The starting design was a 120-residue nanobody set against the tRNA-binding domain of the phenylalanine-tRNA ligase beta subunit from Campylobacter jejuni, which it met with all three CDRs. All structures and effects on binding described here came from computation, not from measurement.

The target sequence: LKAPDKVVVGYVKEKIKHENSDKLSICQVDIGSETLQIVCGAANVDAGQFVAVATKGAIMPNGMEIKEAKLRGVDSCGMLCSSLELGFEKINEGIMLLDESIGKLELGRPLN

The starting nanobody: EVQLVESGGGLVQPGGSLTLSCAASGSTIDDYSLAWYRQAPGKKRELVAGIIDEDYTHYMDSVKGRFTISRDNAKNSVYLQMNSLRAEDTAVYYCAANDLLKGLGDMDYWGQGTLVTVSS

Predicted starting complex, target first:
């Protein structure tokens, strides 16, 4: 499994729905060293999931750099990635959900 | 579900300008990330520009400083202003959308494309 640099294992500790958007969730995502607030529009995001987190400064396969941003008035400090965004084949709808098929799920472990 | 329709393509001389428009229907674009992709004959489709929010944009290196993506949520539209056009910009340009913050690499909805030809 080879993902871009700065893409790490994270754990969604909390998910709350944005009151003014049917699609957006505000997630608190533990990456081991810190907890990041990440706004996510994928329908499958939920608390209790292990996820691929593109952290600030990651360069995605399409050339996009991940930045801190304010989205619909809420700070977002990363991106929860789908498998296709990481350059892999599709393995589920929405964001990629990690399990032990990639080895031990240590928070903050790089996926590169 | 959103439908996307591009317009504004055409023939233009090198150094010229065009504005591409993408009209959305079926849903508002408020909660979508939007992008322009292009595909030249014999080449892969490539991301040209994307807009996640008004202040969160991305451009491929070769168009940076020449192209500007923008969105107008009130008109349910996204635009690509193309200046200082070059022969290498010749392609079919596609508008694309996905759910906000799924990034720009996994687009769910695509328009049918509009042809831009840059030639003397």
């Amino acid at each position: 499994l080879k993902a871009p640099d700065k893409v790490v294992v994270g754990y969604v500790k909390e998910k709350i729905k944005h009151e003014n958007s049917d699609k957006l969730s505000i997630c608190q995502v533990d990456i081991g060293s810190e907890t990041l607030q990440i706004v996510c529009g994928a329908a499958n995001v939920d608390a209790g999931q292990f996820v691929a987190v593109a952290t600030k400064g990651a360069i995605m396969p399409n050339g996009m750099e991940i930045k801190e941003a304010k989205l619909r008035g809420v700070d977002s400090c990363g991106m929860l990635c789908s498998s296709l965004e990481l350059g892999f084949e599709k393995i589920n709808e929405g964001i990629m959900l990690l399990d032990e098929s990639i080895g031990k799920l240590e928070l903050g472990r790089p996926l590169n | 579900e959103v439908q996307l329709v591009e317009s504004g393509g055409g023939l233009v001389q090198p150094g010229g300008s065009l504005t591409l428009s993408c009209a959305a229907s079926g849903s508002t674009i408020d909660d979508y990330s939007l992008a322009w992709y292009r595909q030249a004959p014999g080449k892969k489709r490539e991301l040209v520009a994307g807009i996640i929010d008004e202040d969160y944009t991305h451009y491929m290196d070769s168009v940076k400083g020449r192209f500007t993506i923008s969105r107008d949520n009130a008109k349910n539209s996204v635009y690509l202003q193309m200046n200082s056009l070059r022969a290498e910009d010749t392609a079919v340009y596609y508008c694309a959308a996905n759910d906000l913050l799924k990034g720009l690499g996994d687009m769910d909805y695509w328009g049918q494309g509009t042809l831009v030809t840059v030639s003397s």

Residues are numbered sequentially along each chain, without an antibody scheme. In CDR1, Asp31 made a hydrogen bond to target Ser21 and a salt bridge to target Arg72. CDR2 gathered Ile52, Tyr56 and His58 around target Met64, with Leu104 joining them from CDR3. The rest of CDR3 ran from target Lys23 and Leu24, past Val39, Gly41 and Ala42, to the helical Leu84 and Glu85. This design was the first template, meaning the best design so far, on which each trial was built and against which it was judged.

In trial 1, Leu104Phe, the modelled interface deteriorated sharply. The CDR3 leucine had rested against target Met64, and with phenylalanine there the nanobody could no longer be placed reliably. A rigid ring may not fit where the branched side chain did, though there were no dependable new contacts to confirm that.

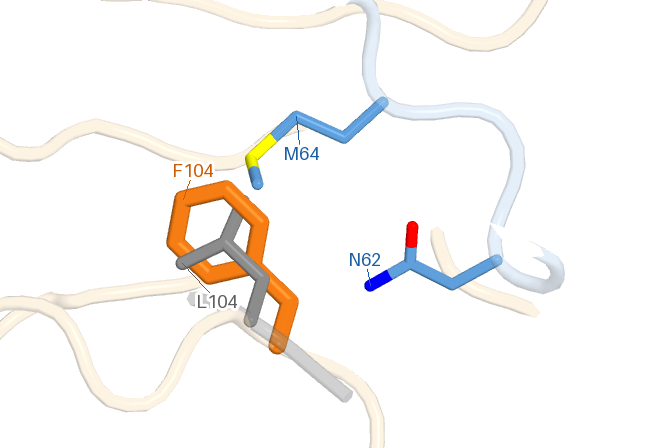
Leu104Phe beside target Asn62 and Met64, with the old side chain in gray, the new one in orange and target residues in blue. Throughout, dashed lines are the polar contacts of just the one model drawn; some don't hold up in repeat predictions, and the text doesn't count them.

Trial 2 made His58Ile in CDR2 and brought a large deterioration. The histidine had lain against target Gly63 and Met64, whereas the mutant had no trustworthy docked position. A flat, polar ring probably suits this stretch of backbone better than a β-branched hydrocarbon.

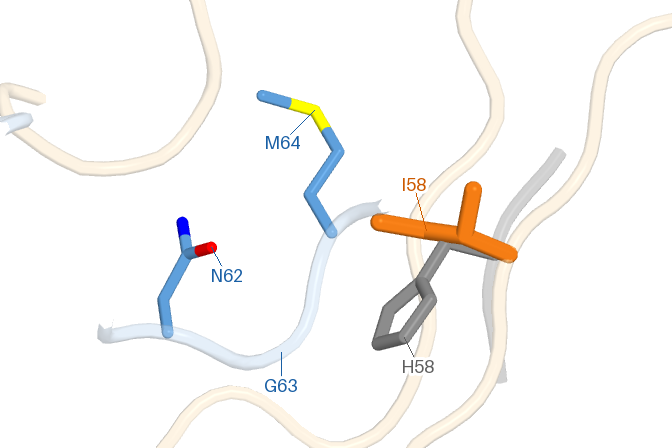
His58Ile with target Asn62, Gly63 and Met64.

With Leu101Gly in trial 3, the modelled interface improved, and the mutant became the template. The leucine had pressed on target Val39 and Leu71, which glycine only grazed. Its CDR3 neighbours gained, however: Leu100 reached target Leu71 and Arg72, and Lys102 met target Gly41, although binder Asp53 lost its contact with Leu71. Removing the side chain seems to have let the loop settle more closely.

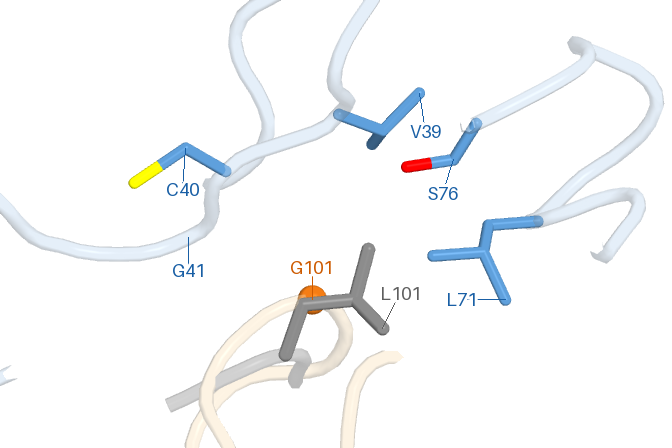
Leu101Gly among target Val39, Gly41 and Leu71.

Lys102Met, in trial 4, improved the modelled interface greatly and was carried forward. The lysine had touched target Gly41 and Ala42; methionine lay against Ala42 and Ile95. The backbone hydrogen bond from binder Gly103 to target Glu85 gave way to bonds from Leu104 and Gly105, and binder Asp30 came against target Arg72. Either the new hydrophobic contact or the removal of a charge from largely nonpolar surroundings could have been responsible.

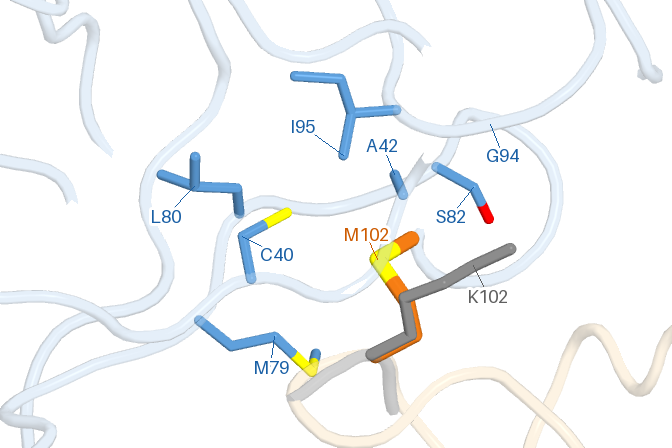
Lys102Met with target Ala42, Met79 and Ile95.

Trial 5, Met102Gly, left the modelled interface essentially unchanged, and the template kept its methionine. Glycine gave up target Ala42 and Ile95 and merely brushed Met79 and Glu85, while binder Gly103 recovered its backbone bond to Glu85. Since the methionine side chain was dispensable, the preceding gain probably came mostly from losing the lysine.

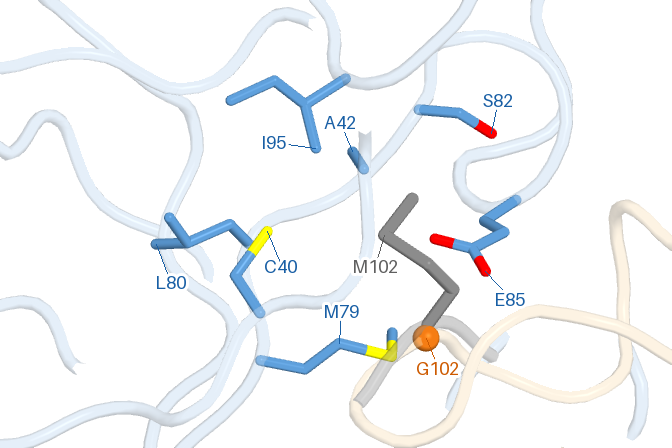
Met102Gly with target Ala42, Met79, Glu85 and Ile95.

Trial 6 combined His58Tyr + Gly103Arg, and the modelled interface deteriorated severely. Tyrosine still covered target Gly63 and Met64 but lacked the hydrogen bond that the template's His58 made to the backbone of target Asn62. Arginine, replacing a glycine with little contact, formed a salt bridge with target Glu85 and bonded to the backbone of Leu80. Meanwhile binder Asp30, Tyr32 and Ile52 came away from target Arg72, Lys23 and Met64, respectively. The local gains may have cost the wider fit, but neither mutation could be blamed alone.

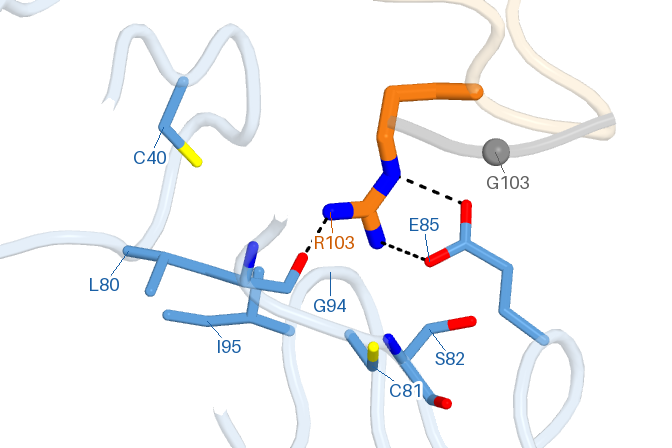
Gly103Arg near target Leu80, Ser82 and Glu85.

Asp31Tyr followed in trial 7, where the modelled interface deteriorated. The aspartate had bonded to target Ser21, touched Lys23 and paired with Arg72; tyrosine only leaned on Arg72. Its CDR1 neighbours Asp30 and Tyr32 also lost their packing. A small carboxylate appears the better match for this basic patch.

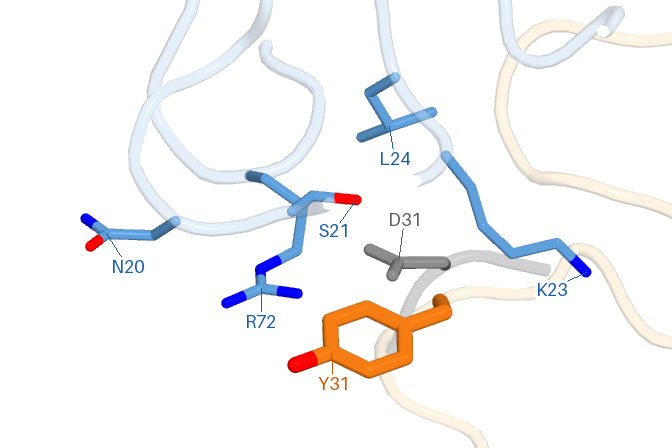
Asp31Tyr with target Ser21, Lys23 and Arg72.

Gly101Phe made the modelled interface deteriorate in trial 8. The ring packed against target Leu24, Val39 and Leu71, but binder Leu100 lost Leu71 and Arg72, and binder Asp99 lost target Gly41. This echoed the original leucine at 101, suggesting that a bulky residue here makes its contacts at the expense of Leu100.

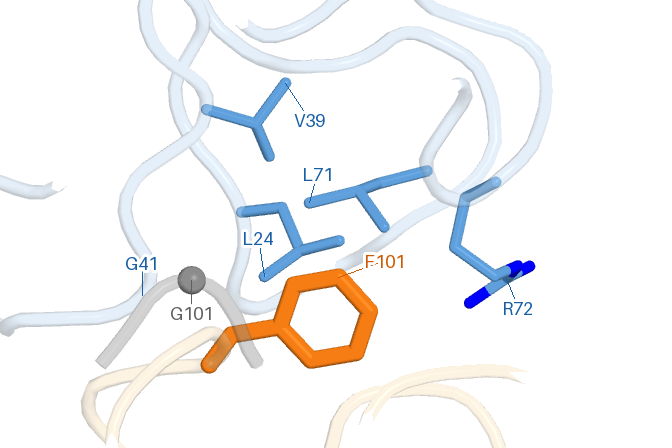
Gly101Phe among target Leu24, Val39 and Leu71.

In trial 9, Gly105Lys led to a deterioration. The lysine kept the backbone hydrogen bond to target Glu85 and added packing against Leu84 and Glu85, so the contacts did not explain the result. Possibly this part of CDR3 needs the conformational freedom of glycine.

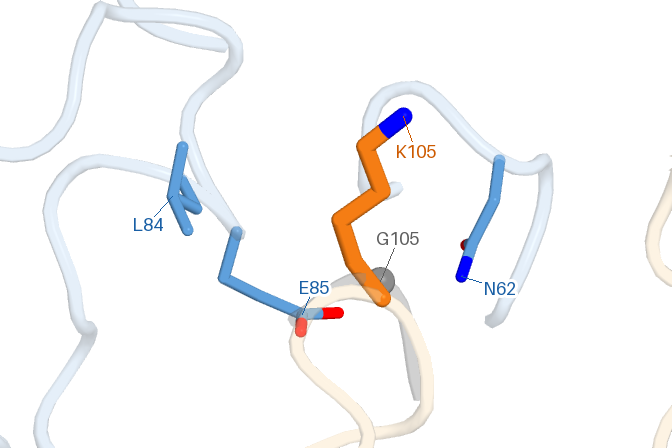
Gly105Lys beside target Asn62, Leu84 and Glu85.

Trial 10 paired Tyr32Arg + His58Gln, and the modelled interface deteriorated. Tyr32 had rested on target Lys23, whereas arginine found no stable partner, perhaps being repelled by the basic patch. Glutamine stayed on target Met64 but left Gly63, and bonded to the backbone of Glu65 instead of Asn62. Elsewhere, new hydrogen bonds formed to target Arg72, but binder Asp31 lost target Ser21 and binder Tyr56 lost target Met64. The effects of the two mutations could not be separated.

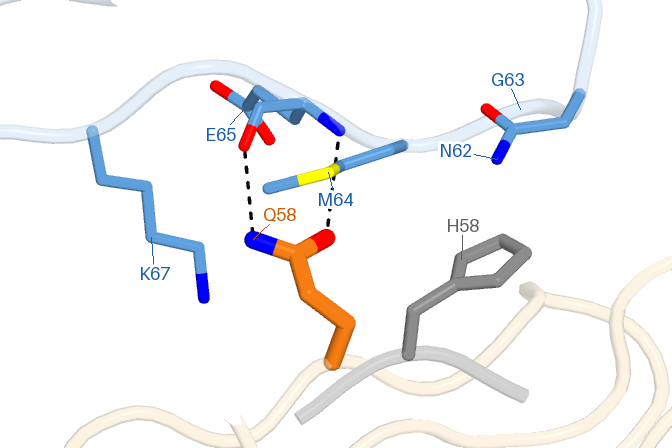
His58Gln with target Asn62, Gly63, Met64 and Glu65.

Trial 11 paired Asp53Asn + Met102Gly; the modelled interface improved, and both mutations entered the template. In CDR2, Asp53 had hardly reached target Lys70, whereas asparagine made a hydrogen bond to its backbone. Gly102 again gave up target Ala42 and Ile95. Binder Tyr32 gained a hydrogen bond to target Lys23, and binder Leu100 lost its backbone bond to target Gly41. Because Met102Gly alone had been neutral on the same template, Asp53Asn probably made the difference, by itself or in concert with the glycine. An amide can donate a hydrogen bond to a backbone carbonyl, which a carboxylate cannot.

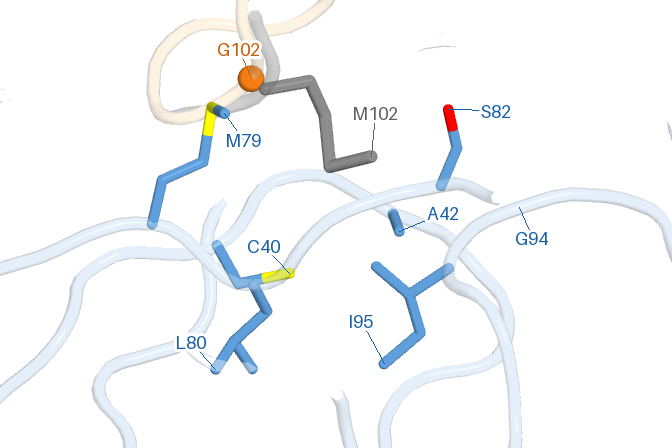
Met102Gly with target Ala42, Met79, Ser82 and Ile95.

With Ser33Thr + Tyr56Asn in trial 12, the modelled interface deteriorated. Neither serine nor threonine at 33 held a lasting contact. Tyr56, by contrast, had spanned target Met64, Lys67 and Ala69 and bonded to the backbones of Glu65 and Lys67, while asparagine only skimmed Lys67. Losing the ring was the likelier cause, although the threonine could have acted indirectly.

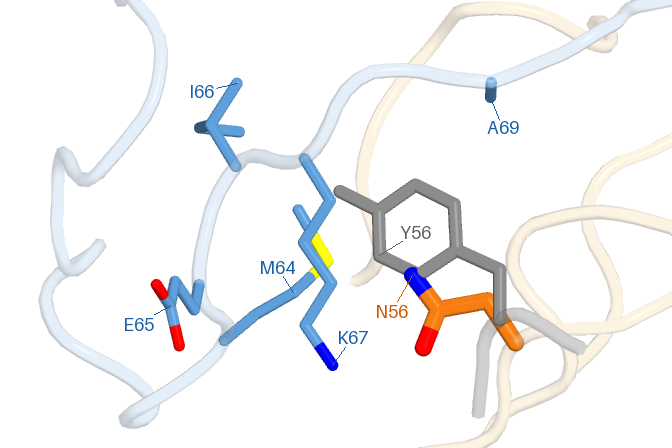
Tyr56Asn along target Met64, Glu65, Lys67 and Ala69.

Tyr56Lys, alone in trial 13, produced a steep deterioration. Lysine kept none of the tyrosine's contacts, and the hydrogen bonds from binder Asp31 to target Ser21 and from binder Asn53 to target Lys70 went too. A flexible cation beside target Lys67 is plausibly a poor substitute for a broad aromatic face.

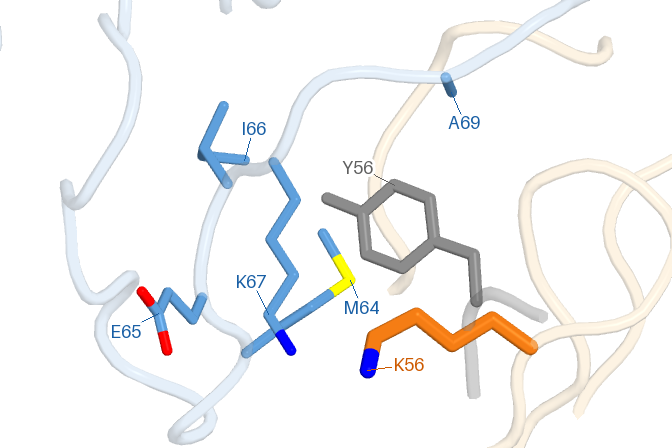
Tyr56Lys along target Met64, Glu65, Lys67 and Ala69.

Trial 14 introduced Leu100Phe, and the modelled interface deteriorated badly. Leucine had sat among target Leu24, Leu71 and Arg72. Phenylalanine restored the backbone bond to target Gly41 but lay on a different patch, formed by Ala42, Ser82 and Gly94, and binder Gly105 and Asp106 lost their backbone bonds to target Glu85. The ring was presumably too large for the leucine's site and displaced the loop.

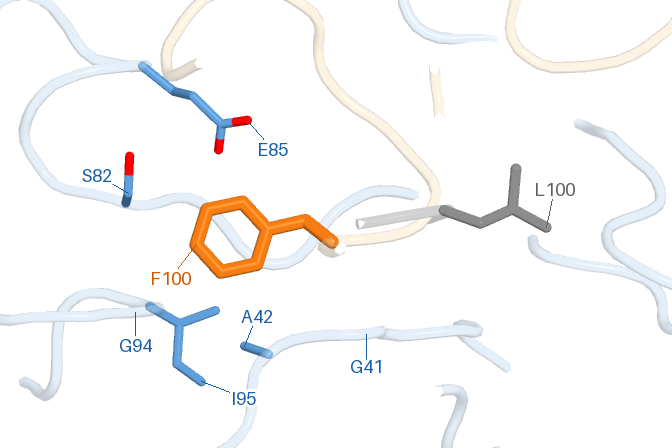
Leu100Phe, with the old binder laid onto the new pose, near target Gly41, Ala42, Ser82 and Gly94.

For Tyr56Leu + His58Ser in trial 15, the deterioration was large. Leucine retained only the contact with target Lys67, serine scarcely reached target Met64, and the hydrogen bonds from both positions to the target backbone disappeared. The smaller side chains apparently could not cover this strand, though their separate shares of the loss were unknown.

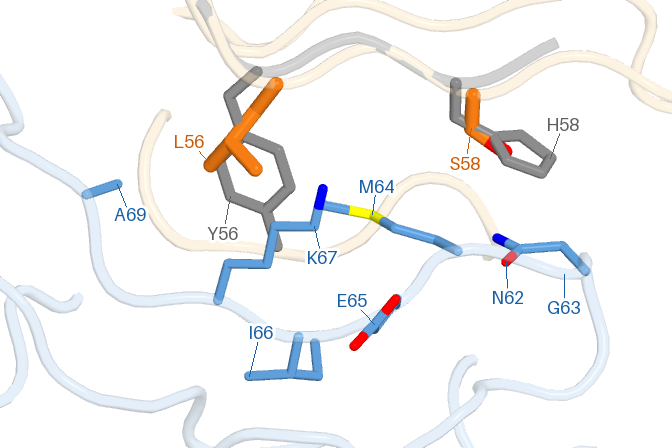
Tyr56Leu + His58Ser with target Asn62, Met64, Glu65 and Lys67.

Gly103Val, in trial 16, made the modelled interface deteriorate sharply. Where glycine had made only glancing contact, valine packed against the target's Met60, Met79 and Glu85 and bonded to Glu85 through its backbone. Binder Leu100 regained its bond to target Gly41, but the backbones of binder Gly105 and Asp106 let go of Glu85. A β-branched residue probably reshaped the loop, at a cost that the extra packing did not repay.

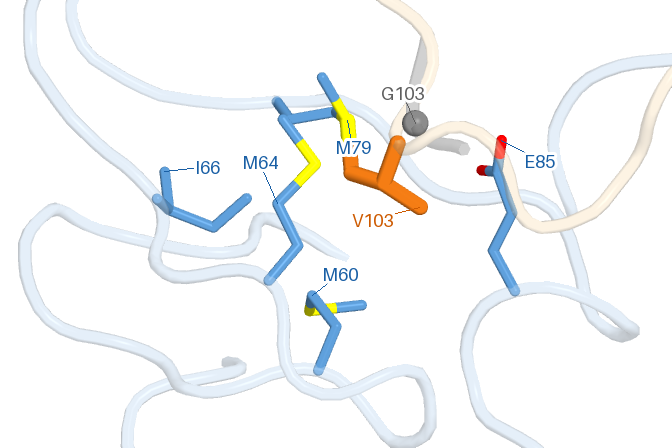
Gly103Val among target Met60, Met64, Met79 and Glu85.

The best design overall was the template from trial 11, carrying Asp53Asn + Leu101Gly + Lys102Gly relative to the start. Its modelled interface was greatly improved and was predicted with confidence.

The final sequence: EVQLVESGGGLVQPGGSLTLSCAASGSTIDDYSLAWYRQAPGKKRELVAGIINEDYTHYMDSVKGRFTISRDNAKNSVYLQMNSLRAEDTAVYYCAANDLGGGLGDMDYWGQGTLVTVSS

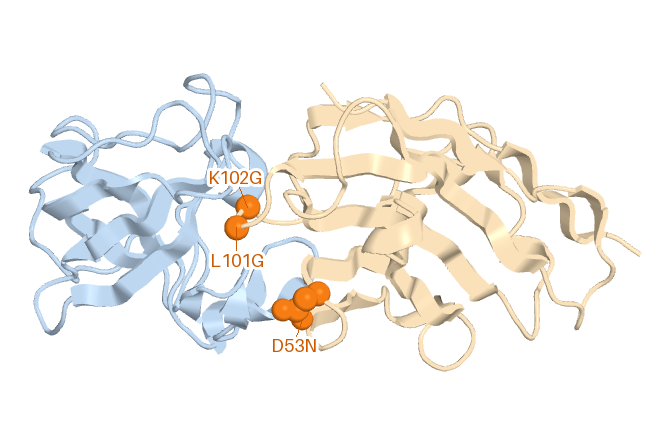
The whole final complex, with the target in pale blue, the binder in pale orange and the side chains that differ from the start as orange spheres.

Taken together, the predictions favored a binder that surrounded target Met64 with Ile52, Tyr56, His58 and Leu104, with the tyrosine and histidine also bonding to the nearby target backbone. They favored an acidic residue at binder position 31 facing target Ser21 and Arg72, a leucine at 100 against target Leu24, Leu71 and Arg72, and probably an amide at 53 for the backbone of target Lys70. In CDR3, glycines at 101, 103 and 105 were preferred, apparently leaving room for Leu100 and letting the backbone of residues 104 to 106 bond to target Glu85. Binder position 102 accepted methionine or glycine. The things to avoid were lysine at 56, 102 or 105, phenylalanine at 100 or 104, isoleucine at 58, and bulk at 101 or 103, where a side chain's own new contacts came with losses for its neighbours.